The target was a peptidase from Halopseudomonas xinjiangensis.

Target sequence: MRCALLGALFCWPAFTYAGRDIGQDEALRLVEQGTIESLNVLIADALERFPGRFLQAELELDDGRYIYEIEIVTQERRVMELEYDAATRELLDVDEDD

Starting binder: SEEREKLIKFLLLEFAALAKRAKNPEEVEEKYNEISAALRKIFGDDDDDVDEAIKEMKKIMKKEIKKLEKEAEEEQ

Predicted complex (target, then binder):
Amino acid sequence: MRCALLGALFCWPAFTYAGRDIGQDEALRLVEQGTIESLNVLIADALERFPGRFLQAELELDDGRYIYEIEIVTQERRVMELEYDAATRELLDVDEDD
Amino acid sequence: SEEREKLIKFLLLEFAALAKRAKNPEEVEEKYNEISAALRKIFGDDDDDVDEAIKEMKKIMKKEIKKLEKEAEEEQ
């Protein structure tokens, strides 16, 4: 049996930390407690800014903040991703998905 | 689709949670109107699943309003 010790270096991707996704049950508890705003308020705001159709929403805990990530497709067929501070309703970021 | 059904169910449960927190019947009605309007805006007016969710929300609203009115009478 030969153990081939390779001098080959594996290029390891430097991605080990991402925000934690929060499931629906925990999200509901956070809304009930008043820790975060209700999702419907943020979806309504997103569609007012970018008229179109709602695609998806996720709630994450990232660096001590609750973040709603809302994706919509605009009437111009652009996919937009909006990030909100879930506690304050502040719009933090808007990106167009490629 | 599965994602659509998940959102409809989440907003129904979100209403149920907010209705239980309400301090008066007017607040329950406000949350009902807000969430039912959101469901219609997101999914359209002619959607059977949305219609069923709104019917369930109305049932919950009537129950919570009756509970709040009973509590107010007992405190007087």

Every structure and effect on binding described here was computed, and none was measured.

## Design 1: positions 3, 34 and 41

Glu3Met/Glu34Lys/Lys41Tyr changed one residue in the binder's first helix and two in its second. The starting binder, the first incumbent, had no reliable placement on the target, so the old residues had no assignable partners. Grafting these mutations onto it loosened its predicted grip. The variant was also unplaced, leaving the loss unexplained.

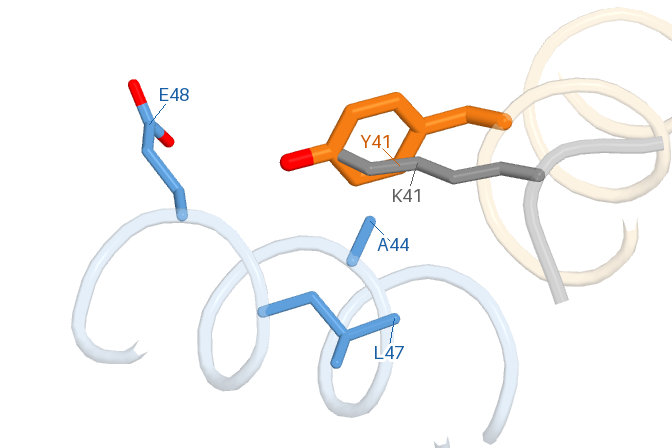
Lys41Tyr with target Ala44, Leu47 and Glu48, showing the old side chain in gray, the new in orange and target residues in blue. Throughout, dashed lines are the polar contacts of just the one model drawn; the text follows the consensus of the predictions, so the two can differ.

## Design 2: positions 10, 14 and 42

Phe10Trp/Glu14Val/Ile42Lys enlarged an aromatic ring, removed an acid and put a charge in place of a hydrocarbon, all at sites without known partners. The prediction was for poorer binding. No credible binding mode emerged to show why.

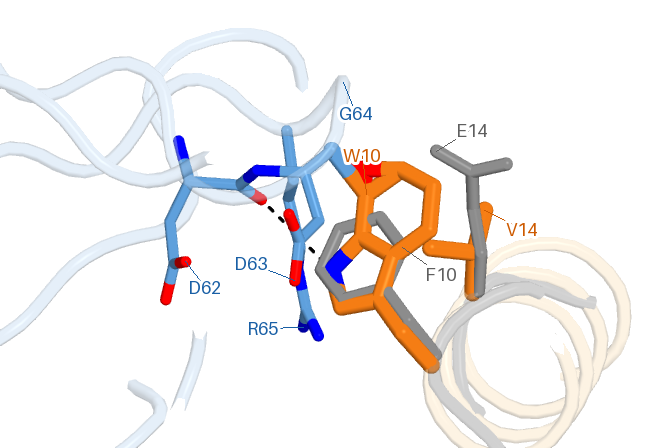
Phe10Trp/Glu14Val with target Asp62, Asp63, Gly64 and Arg65, the old binder overlaid on the new pose.

## Design 3: positions 10, 13 and 41

Phe10Val/Leu13Ile/Lys41Pro replaced three helical residues whose contacts were undefined. This variant was expected to bind more weakly than the incumbent. Its placement stayed uncertain, though proline may have disrupted the second helix.

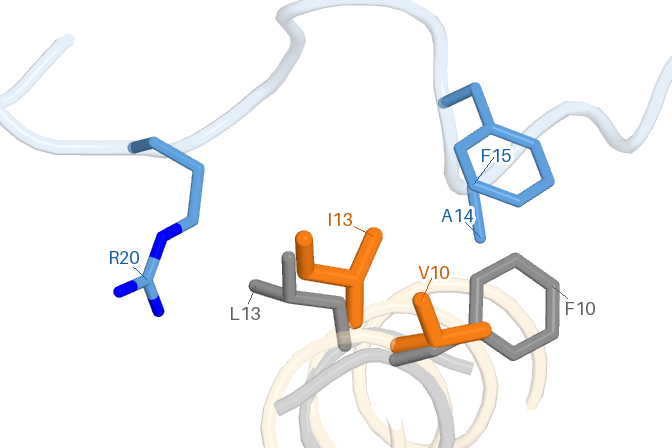
Phe10Val/Leu13Ile with target Ala14, Phe15 and Arg20, the old binder overlaid on the new pose.

## Design 4: position 14

Glu14Leu exchanged a first-helix carboxylate, with no established partner, for a nonpolar group. Modelled binding slackened. The variant found no dependable site, so the added hydrophobicity apparently supplied no anchor.

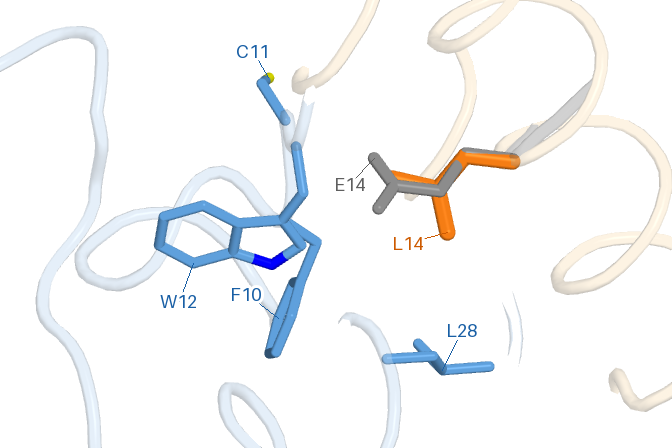
Glu14Leu with target Phe10, Cys11, Trp12 and Leu28, the old binder overlaid on the new pose.

## Design 5: positions 5, 7 and 42

Glu5Arg/Leu7His/Ile42Leu reversed a charge, made a leucine polar and moved a side-chain branch, again where no contacts could be assigned. The computed verdict was worse. Without a trustworthy complex, no cause could be traced.

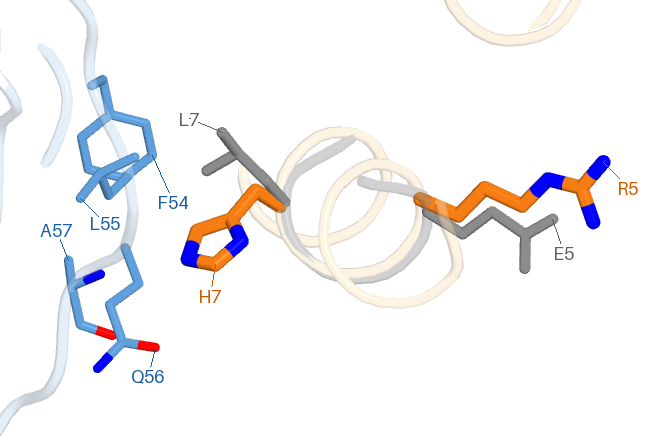
Leu7His/Glu5Arg with target Phe54, Leu55, Gln56 and Ala57, the old binder overlaid on the new pose.

## Design 6: positions 10 and 14

Phe10Ile/Glu14Tyr moved the aromatic ring one turn along the first helix, between sites lacking defined partners. Expected affinity fell below the incumbent's. The binder still had no settled position to account for the drop.

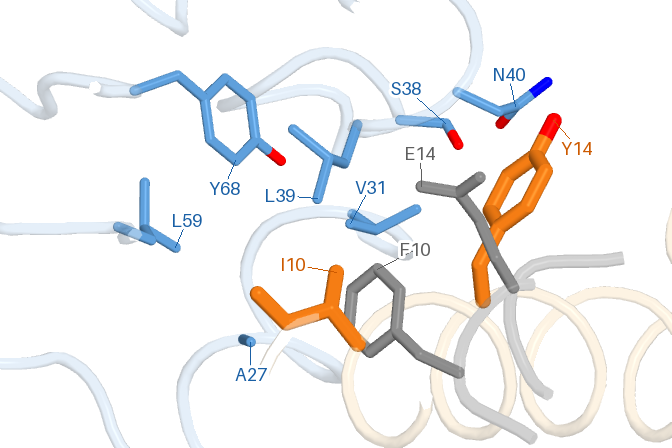
Glu14Tyr/Phe10Ile with target Ala27, Val31, Ser38, Leu39 and Asn40.

## Design 7: positions 11, 14 and 34

Leu11Val/Glu14Ile/Glu34Pro replaced three residues with no assigned contacts. Adding these mutations weakened the predicted hold. The complex remained unresolved; proline and β-branched residues suit helices poorly, which may have contributed.

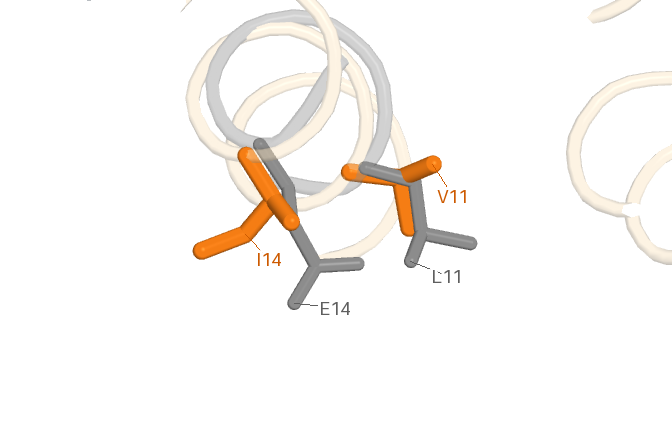
Glu14Ile/Leu11Val, the old binder overlaid on the new pose, with no target residue near enough to draw.

## Design 8: position 11

Leu11Ala cut a first-helix side chain of unknown contacts back to a methyl group. The prediction was far better binding, and this design became the incumbent. The binder now docked convincingly, with Ala11 against target Asn40. A small, helix-favoring residue may have let the helix settle, although that one contact hardly explained so large a gain.

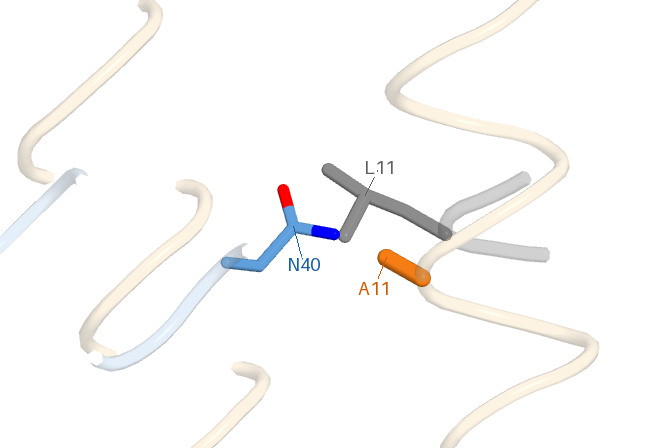
Leu11Ala with target Asn40.

## Design 9: positions 35 and 64

Ile35Val/Glu64Arg shortened a second-helix residue that grazed target Ser38 and Val41, and reversed a third-helix charge with no persistent target contact. Binding was expected to be stronger than the incumbent's, and both mutations were kept.

Val35 brushed only Ser38, and Arg64 remained unengaged. Elsewhere, binder Ala17 met target Val31, while binder Arg21 gained a hydrogen bond to the Ile36 backbone and a salt bridge to Glu37. Ala11's packing on Asn40 faded. The gain perhaps came from a shift in seating, attributable to neither mutation alone.

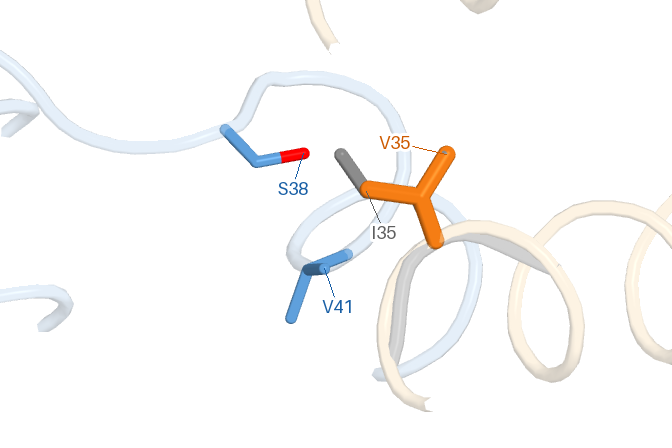
Ile35Val with target Ser38 and Val41.

## Design 10: positions 10, 17 and 39

Phe10Pro/Ala17Met/Leu39Met altered three binder contacts. Phe10 had rested on target Gln24, Ala27, Leu28 and Leu39, Ala17 on Val31 and Glu32, and the binder's own Leu39 lightly on Asn40. The combination greatly loosened the modelled grip. Reliable docking vanished, plausibly because proline removed a broad packing surface and strained the helix, though Met17 might also have crowded the interface.

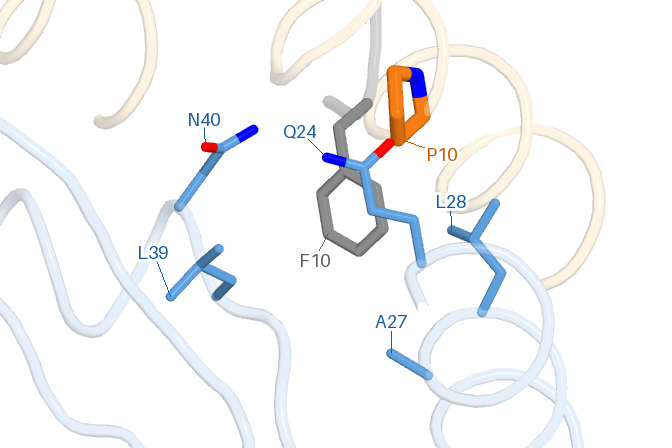
Phe10Pro with target Gln24, Ala27, Leu28, Leu39 and Asn40.

## Design 11: positions 7, 13 and 14

Leu7Ile/Leu13Lys/Glu14Lys changed the binder's first helix. Leu7 had packed against target Asn40, Ile43 and Phe54, and Leu13 against Leu28. Glu14 had hydrogen-bonded to Ser38, Asn40 and the Leu39 backbone. The forecast was much worse binding. No dependable pose survived. Lysine cannot accept hydrogen bonds as a carboxylate does, and a charge beside Leu28 may have added to the cost.

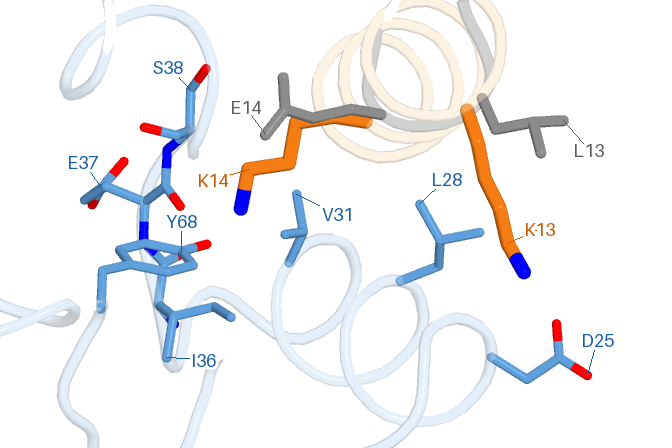
Glu14Lys/Leu13Lys with target Leu28, Val31, Glu37 and Ser38, the variant overlaid on the earlier pose.

## Design 12: position 42

Ile42Leu reshaped a second-helix side chain that lay against target Asn40, Ile43, Ala44 and Leu47. The variant was expected to bind far more weakly than the incumbent. Leu42 reached only Ile43 and Ala44. Since the two residues are isomers, this patch probably selected for shape as well as hydrophobicity.

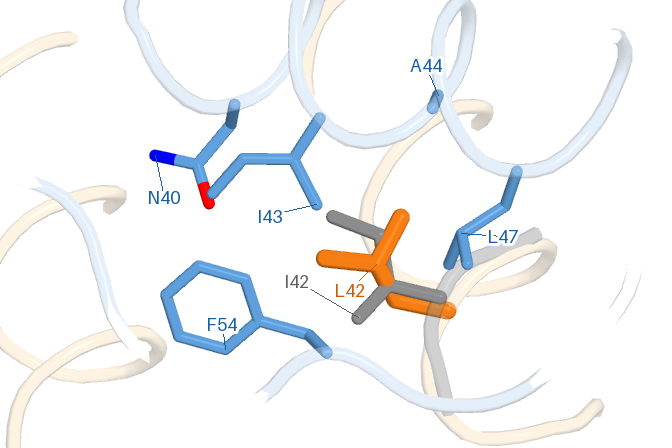
Ile42Leu with target Asn40, Ile43, Ala44, Leu47 and Phe54.

## Design 13: positions 10, 11 and 38

Phe10Tyr/Ala11Leu/Ala38Val enlarged three binder residues. Phe10 had covered target Gln24, Ala27, Leu28 and Leu39, Ala11 had skimmed Asn40, and Ala38 had met Asn40 and Val41. Together the mutations tightened the predicted grip, and all were carried forward.

Tyr10 kept the ring's four partners, Leu11 packed on Asn40, and Val38 lay against Asn40 and Ile43. Binder Glu14 traded its Ser38 hydrogen bond for one to the Asn40 backbone and gained packing on Leu39. Binder Leu18 reached Ser38, while Leu7 left Asn40 and Ile43. Fuller packing around Asn40 may have helped, though no mutation was isolated. The return of Leu11 suggested that the best size there depended on the surrounding sequence.

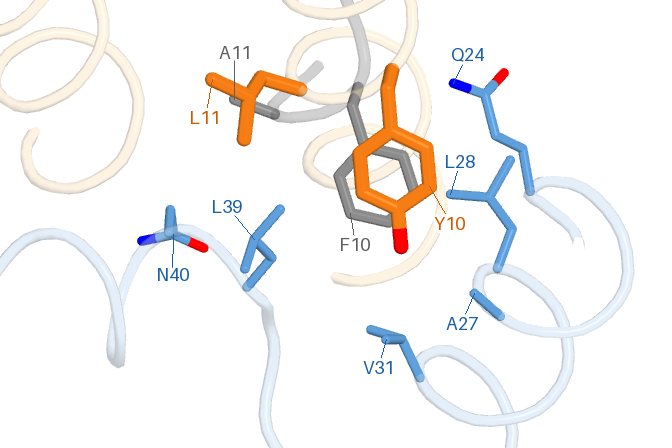
Phe10Tyr/Ala11Leu with target Gln24, Ala27, Leu28, Leu39 and Asn40.

## Design 14: positions 14, 21 and 41

Glu14Tyr/Arg21Ser/Lys41His replaced three charged binder residues. Glu14 had hydrogen-bonded to the backbone of target Leu39 and Asn40, Arg21 had bonded to the Val31 backbone and touched Gly34, and Lys41 had leaned on Leu47. The computed outcome was far worse. The placement became unreliable, perhaps because tyrosine could not reproduce the carboxylate's bonds and serine lacked arginine's reach.

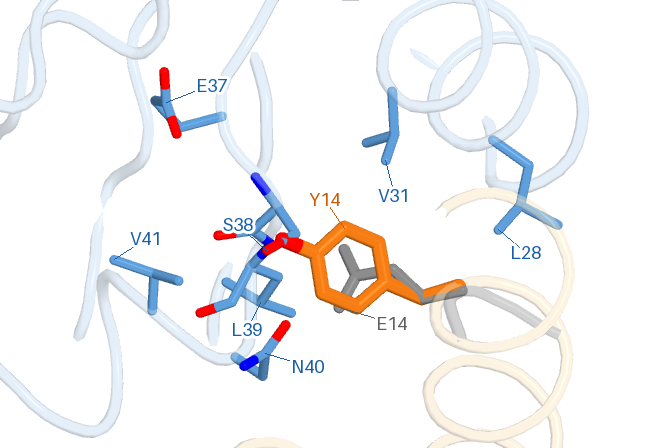
Glu14Tyr with target Val31, Ser38, Leu39 and Asn40, the variant overlaid on the earlier pose.

## Design 15: positions 14, 18 and 42

Glu14Arg/Leu18His/Ile42Ala again changed the binder's backbone-binding glutamate, along with Leu18, which touched target Val31 and Ser38, and Ile42, now against Ile43 and Phe54. Expected binding was much weaker than the incumbent's. No convincing complex remained. Swapping an acceptor for a donor, adding polarity beside Val31 and shrinking a hydrophobic contact could each have contributed.

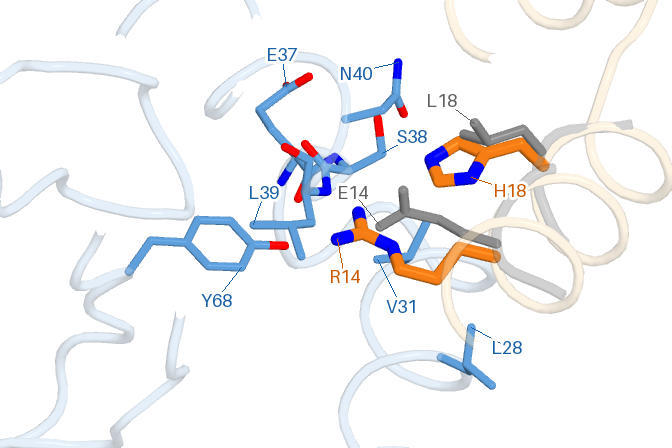
Glu14Arg/Leu18His with target Val31, Ser38, Leu39 and Asn40, the variant overlaid on the earlier pose.

## Design 16: positions 11 and 38

Leu11His/Val38Ile changed two binder residues packed on target Asn40, with Val38 also touching Ile43. The pair sharply weakened the predicted hold. The binder lost its defined placement, possibly because a rigid polar ring or an extra carbon fitted poorly around Asn40.

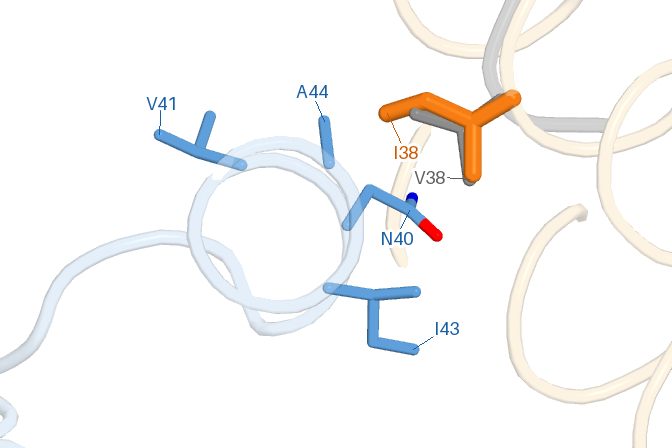
Val38Ile with target Asn40, Val41, Ile43 and Ala44.

## What the target favored

Design 13 was the best overall, with a confidently modelled interface and far better predicted binding than the start. Its net mutations were Phe10Tyr/Ile35Val/Ala38Val/Glu64Arg.

Final binder: SEEREKLIKYLLLEFAALAKRAKNPEEVEEKYNEVSAVLRKIFGDDDDDVDEAIKEMKKIMKKRIKKLEKEAEEEQ

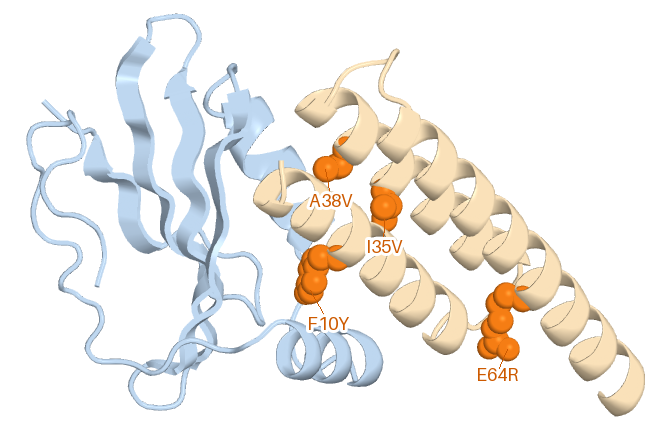
The final complex, target in pale blue and binder in pale orange, with side chains that differ from the start as orange spheres.

On the binder's first helix, the predictions favored an aromatic ring at position 10 against target Gln24, Ala27, Leu28 and Leu39, and glutamate at 14 bonding to the loop backbone at Leu39 and Asn40. Leucines at 7, 13 and 18 covered target Phe54, Leu28 and Val31, respectively. Binder Ala17 and Lys20 met target Glu32, the lysine through a salt bridge, and Arg21 reached the Val31 backbone.

Around target Asn40, they favored modest aliphatic side chains: alanine or leucine at binder position 11, depending on context, and valines at 35 and 38. On the second helix, Ile42 packed against target Ile43 and Phe54, and Lys41 against Leu47.

The clearest change to avoid was Ile42Leu. The predictions also disfavored every design that replaced Glu14, introduced a helical proline, or put polar residues in place of the interface leucines, although most of that evidence came from combined mutations.